Nanobody replacements against pyridoxamine 5'-phosphate oxidase

The target was pyridoxamine 5'-phosphate oxidase from Chloroflexota.

Target sequence: MNDNPRLQTERNIWLATTRPNGKPHLIPIWFVWVEERFYICTGGDSVKVKNLMANPRASVALEDGNRPLIAECTVRFVEKPFPEAVVQTFIDKFDWDIRNDSSYGALVELAPEKWLSWQSG

Starting nanobody, numbered sequentially along the chain: QVKLEESGGGLVQAGGSLRLSCAASERLAPQDTVAWFRQAPGAEREFVAVILLAGGRTYYADSVKGRFTISRDNAKVTVYLQMNNLKREDTAVYFCAVLDLDLYSSGPENYTYWGQGTQVTVSS

All structures and binding outcomes here were predicted by computation, and none was measured in an experiment.

The first mutant was D32S, in CDR1, where the aspartate had only grazed target Y104. The predicted verdict was an improved binder, and it became the running best. The serine hydrogen-bonded to target Y104, binder A29 and D100 settled against the same ring, and binder V2 met target S103. A smaller side chain probably let the loops close around the tyrosine.

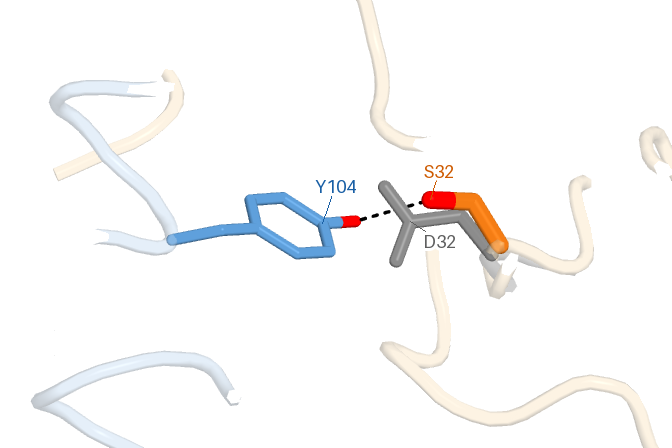
D32S beside target Y104, with the old side chain gray, the new one orange and target residues blue. These views use one predicted model apiece and draw its polar contacts as dashes; only those that persist from model to model count as bonds in the text.

R27K replaced a CDR1 arginine that had brushed target D101. The binder ended up with about the same predicted binding as before, and arginine was kept. The lysine brushed target S103 instead. Neither side chain engaged the target firmly, which may explain why exchanging one positive residue for another mattered little.

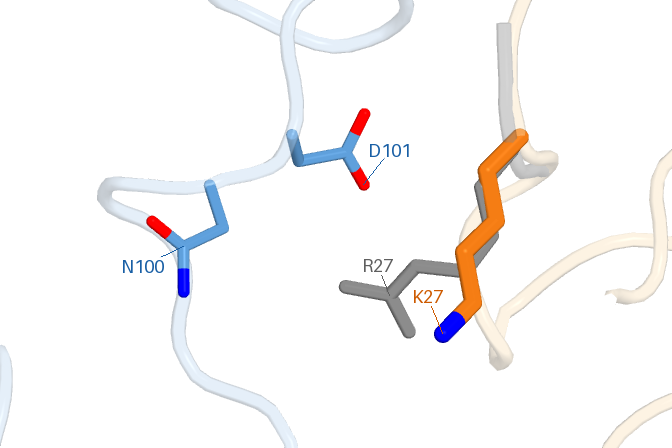
R27K with target N100 and D101.

Y113N changed a CDR3 tyrosine in light contact with target G43, G44, D45 and S103. Placed in the running best, it shifted predicted binding unfavorably and was dropped. The asparagine found no lasting partner, and binder V2 came away from target S103. The large ring may have helped fill this edge of the interface despite its faint contacts.

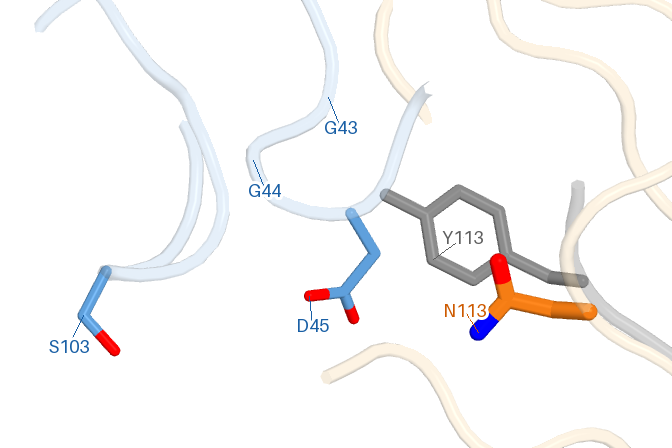
Y113N with target G43, G44, D45 and S103.

P30D replaced the CDR1 proline that lay against target W30 and W96. This mutant's modelled binding fell far below that of the running best. The aspartate still reached target W30 but lost W96. Proline offers a nonpolar surface and restrains the backbone, and a more flexible, charged residue was probably a poor substitute beside the tryptophans.

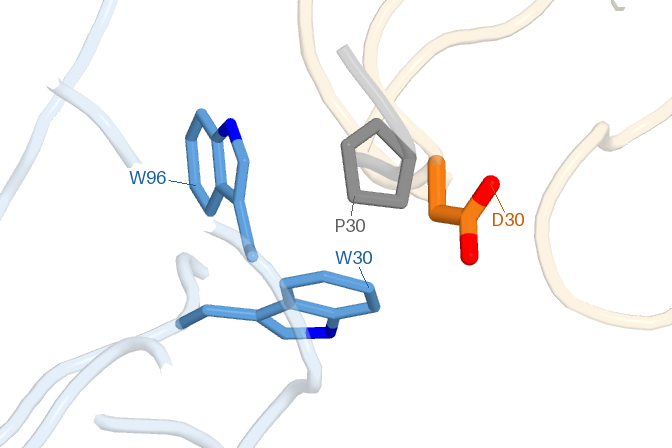
P30D with target W30 and W96.

Next came R27G+L101R. In CDR1, R27 had only skimmed target D101, while L101 in CDR3 had rested on target I27 and I29. The computed verdict was a severely impaired binder, and neither replacement was kept. The complex could not be modelled reliably, so its contacts were unknown. A charge pushed against the isoleucines was a plausible cause, but glycine could also have loosened CDR1, and the effects were not separated.

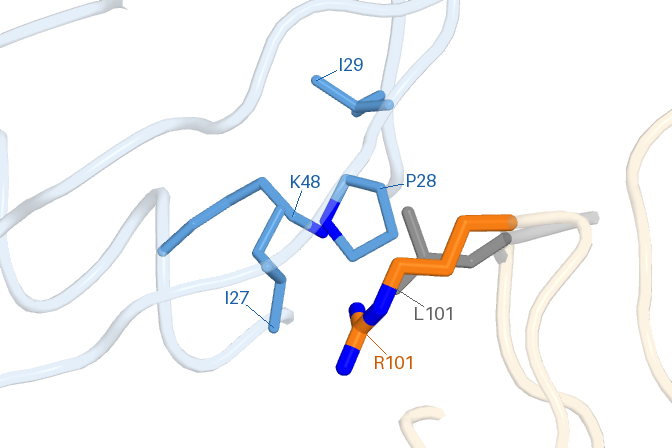
L101R with target I27, P28, I29 and K48.

As for D102N, which altered a CDR3 aspartate lying against target W30, the binder was predicted to bind worse, and aspartate stayed. The asparagine held no persistent contact with the target. Since the two residues are nearly the same size, the loss probably reflected charge or hydrogen bonding: a carboxylate is a stronger acceptor than an amide for a donor such as the tryptophan ring NH.

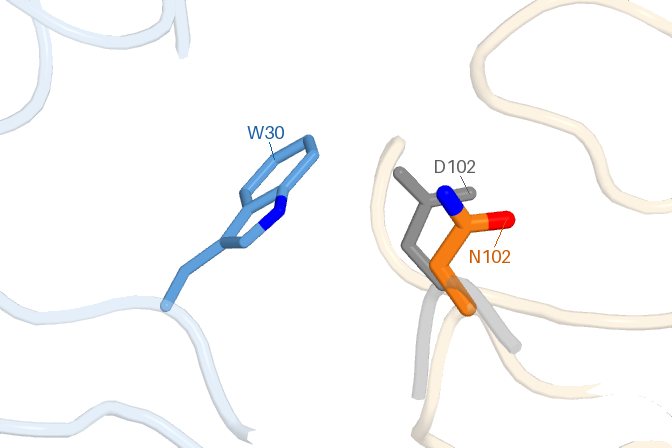
D102N with target W30.

T112L replaced a CDR3 threonine that leaned on target D45. In the running best it moved predicted binding in a favorable direction, and it was carried forward. The leucine kept the contact with target D45 and extended to S46. Its longer nonpolar side chain likely covered more of this target loop.

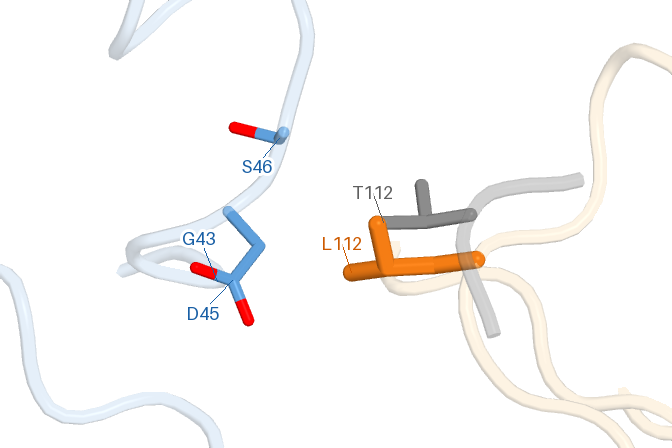
T112L with target G43, D45 and S46.

T33S+L103D+G107P+N110E combined one CDR1 replacement with three in CDR3. Of the old residues, only L103 had a steady partner, target P28. The mutant outperformed the running best in predicted binding, and all four replacements were adopted. Binder E110 now lay against target H25 and hydrogen-bonded to it, D103 stayed on target P28, and S33 and P107 made no lasting contact.

Elsewhere, hydrogen bonds from binder Q1 to target D45 and from the binder V2 backbone to target S103 disappeared, as did a close approach of like charges between binder E26 and target D101. The new histidine contact, the reduced repulsion or a proline-stiffened CDR3 could each have helped, but no single replacement could be credited.

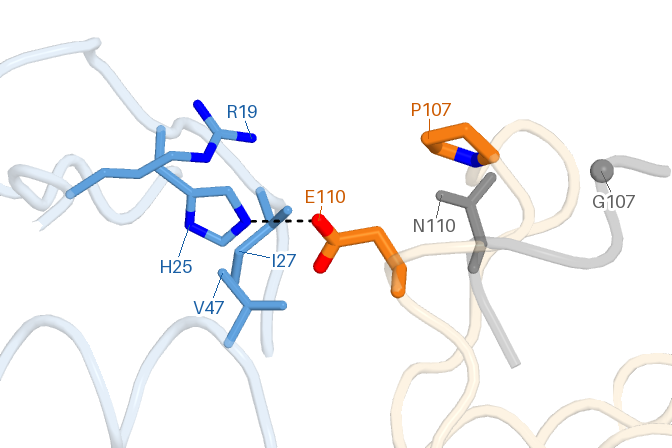
N110E and G107P with target R19, H25, I27 and V47.

D100E lengthened a well-connected CDR3 aspartate. On the target, it had hydrogen-bonded to T42 and the G43 backbone, formed a salt bridge with K48 and rested against Y104. The predicted verdict was a greatly impaired binder. Glutamate kept the links to target T42, K48 and Y104 but lost the bond to G43. The binder L99 backbone also lost its hydrogen bond to target Y104, and binder L101 left target I29. With the charge unchanged, the extra methylene had probably displaced the loop.

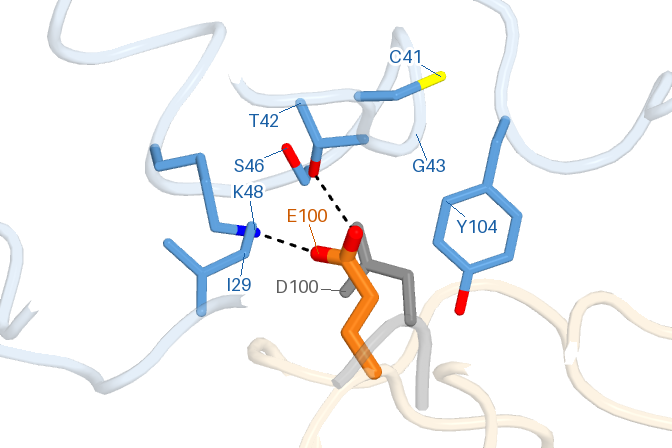
D100E with target residues including T42, G43, K48 and Y104.

S32A removed the CDR1 hydroxyl that hydrogen-bonded to target Y104. The binder was expected to bind about as well as before, so serine remained. Alanine barely reached the tyrosine. A backbone hydrogen bond to target Y104 was gained at binder Q31 and lost at binder L99, and binder L112 picked up contact with target D45. This suggested that small size mattered more at position 32 than the hydroxyl did.

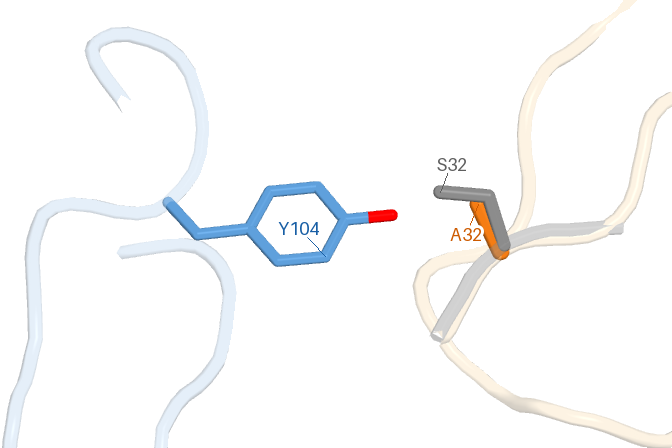
S32A with target Y104.

P30Q returned to the CDR1 proline seated on target W30 and W96. Placed in the running best, it shifted computed binding sharply for the worse, and no dependable bound arrangement emerged. Neutral glutamine had now fared badly along with aspartate, so the likelier problem was the loss of proline's compact, rigid ring rather than charge alone.

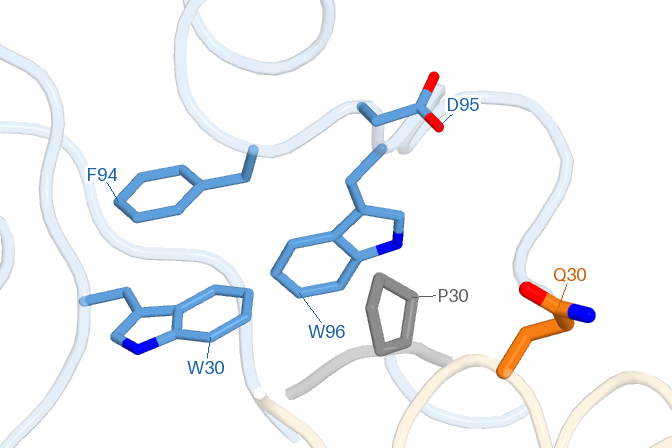
P30Q laid onto the earlier design's pose, with target W30, F94, D95 and W96.

A54M+D100P+D102N+E110Y changed four contacting residues. A54 in CDR2 had touched target W30. In CDR3, D100 had engaged target T42, G43, K48 and Y104, D102 by now hydrogen-bonded to target W30, and E110 to target H25. The mutant's predicted binding trailed the running best by a wide margin, and it could not be placed on the target with confidence. D102N had already been unfavorable alone, and proline could not supply the polar contacts of D100. Both probably contributed, while the share of the other replacements was unknown.

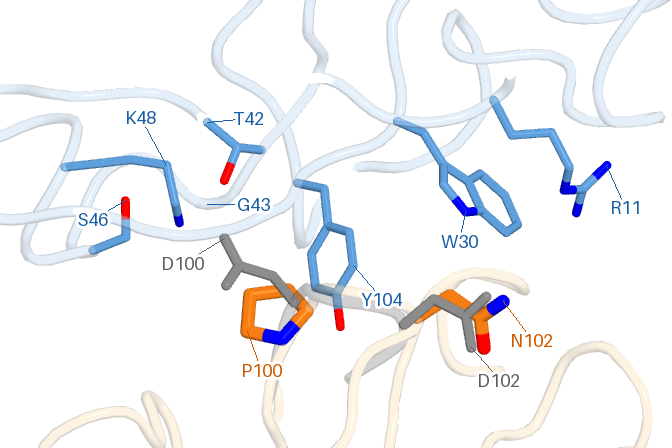
D100P and D102N laid onto the earlier design's pose, with target residues including W30, T42, G43, K48 and Y104.

The next entry was Q31L+A54F. In CDR1, Q31 had hydrogen-bonded to the backbone of target W30 and C41 while lying against target W30 and W96, and A54 in CDR2 had also touched target W30. The modelled verdict was a much poorer binder, with no trustworthy structure of the complex. Leucine lacks glutamine's hydrogen-bonding amide, and phenylalanine may have crowded the tryptophan. Either could have accounted for the result.

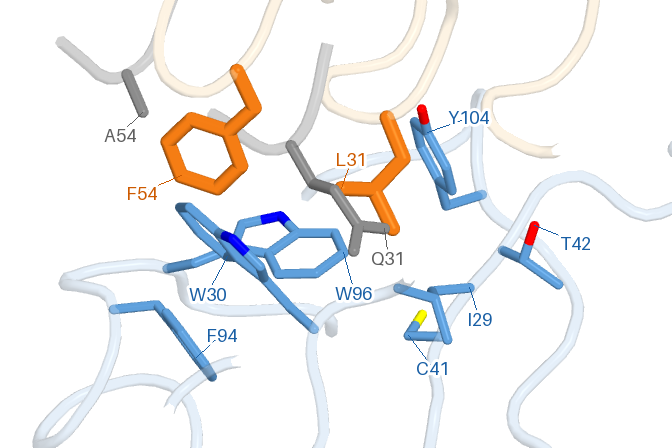
Q31L and A54F with target residues including I29, W30, C41 and W96.

L99S+S106T fell within CDR3, where L99 had hydrogen-bonded through its backbone to target Y104 and S106 had no regular partner. The binder ended up binding better in the prediction and became the running best. S99 kept the backbone bond, and T106 stayed clear of the target. The differences lay elsewhere: binder Q31, E109 and L112 gained contact with target I29, V47 and Y104, respectively, while binder L101 lost target I29. The loops may have resettled, but the contacts did not reveal which replacement was responsible.

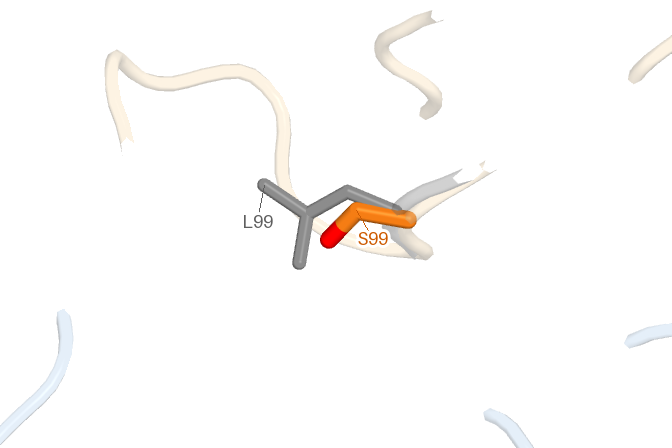
L99S, with no target residue near enough to be drawn.

A29P+S32D altered CDR1, where A29 had sat against target W96 and Y104 and S32 had hydrogen-bonded to that tyrosine. Added to the running best, the pair shifted predicted binding unfavorably and was set aside. Proline kept alanine's partners and added target D101, while aspartate both touched and hydrogen-bonded to target Y104. However, binder S99 lost its backbone bond to target Y104, and binder E109 left target V47. The result agreed with the earlier preference for serine over aspartate, although the proline might also have contributed.

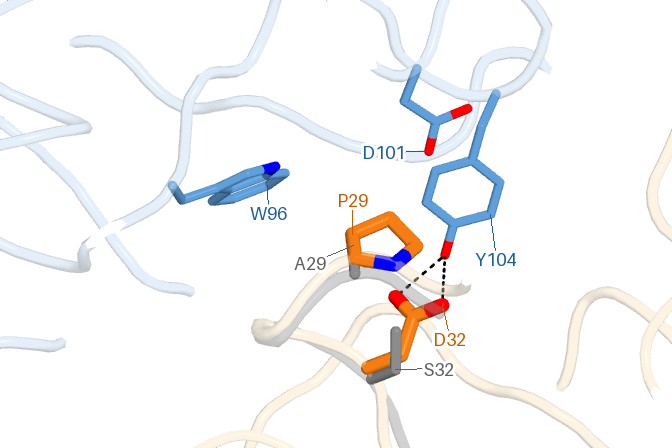
A29P and S32D with target W96, D101 and Y104.

S32I put a branched, nonpolar residue in place of the serine bonded to target Y104. This mutant greatly underperformed the running best in computed binding. Isoleucine pressed against the tyrosine, and binder E110 and L112 gained contact with target V47 and G43, respectively. Meanwhile binder Q31 lost target I29, binder E109 lost target V47, and the binder S99 backbone let go of target Y104. Since alanine had been tolerated, bulk was a likelier cause than the missing hydroxyl.

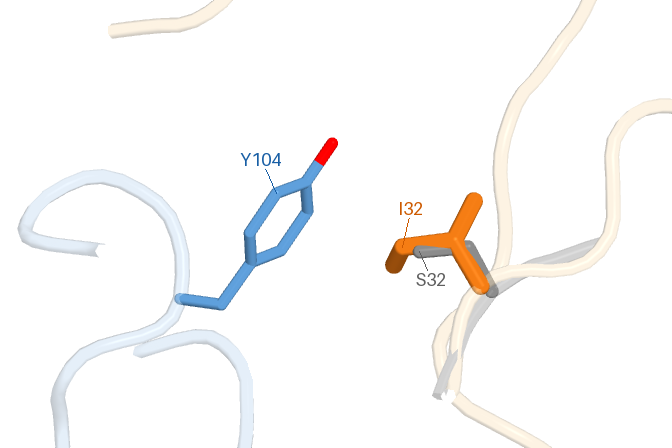
S32I with target Y104.

S99N+P108E+E110Y+L112I lay entirely in CDR3. S99 had bonded through its backbone to target Y104, P108 had no stable contact, E110 had hydrogen-bonded to target H25, and L112 had rested on target S46 and Y104. The predicted verdict was a heavily impaired binder. N99 kept the backbone bond and E108 found no partner. Y110 only grazed target H25 and I27, and I112 only grazed target G43, D45 and S46. Binder E109 lost target V47, although binder V2 regained its backbone bond to target S103 and binder L101 returned to target I29. Weaker contacts at positions 110 and 112 were a plausible cause, as was losing the proline, but none was tested alone.

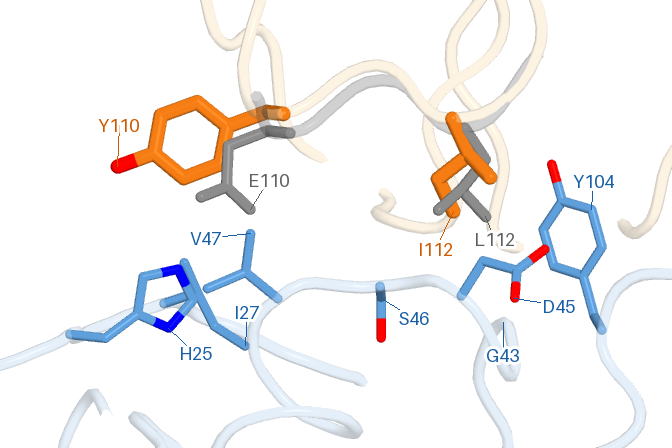
L112I and E110Y with target residues including H25, I27, D45, S46 and Y104.

The best design overall was the one reached with L99S+S106T. Relative to the start it carried D32S+T33S+L99S+L103D+S106T+G107P+N110E+T112L. It was predicted to bind far better than the starting nanobody, with a confidently modelled interface.

Final sequence: QVKLEESGGGLVQAGGSLRLSCAASERLAPQSSVAWFRQAPGAEREFVAVILLAGGRTYYADSVKGRFTISRDNAKVTVYLQMNNLKREDTAVYFCAVSDLDDYSTPPEEYLYWGQGTQVTVSS

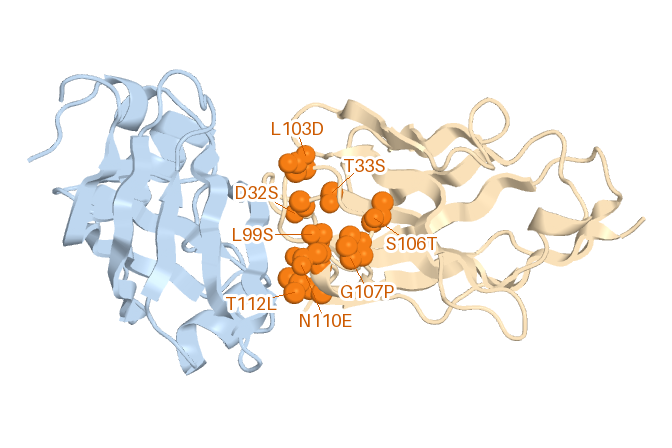
The whole final complex, with the target pale blue, the binder pale orange and side chains that differ from the start as orange spheres.

Taken together, the predictions favored a close fit of CDR1 around target W30, W96 and Y104. That meant proline at binder position 30 and a small residue, serine or alanine, at 32. The best design also kept A29, Q31 with its bonds to the target backbone, and A54 in CDR2, although these were only ever replaced in combinations.

In CDR3, the predictions favored aspartate at 100, facing target T42, G43 and K48, and aspartate at 102, against target W30. Leucine was preferred to threonine at 112, beside target S46, and tyrosine to asparagine at 113. With less certainty, because they were changed alongside other residues, the models supported leucine at 101 on target I27, glutamate at 110 near target H25, and serine at 99.

The changes to avoid, by these predictions, were bulk at binder position 32, polar substitutes for the proline at 30, and even conservative replacements of the aspartates at 100 and 102, where a little extra length at the first or a lost charge at the second was enough to weaken modelled binding.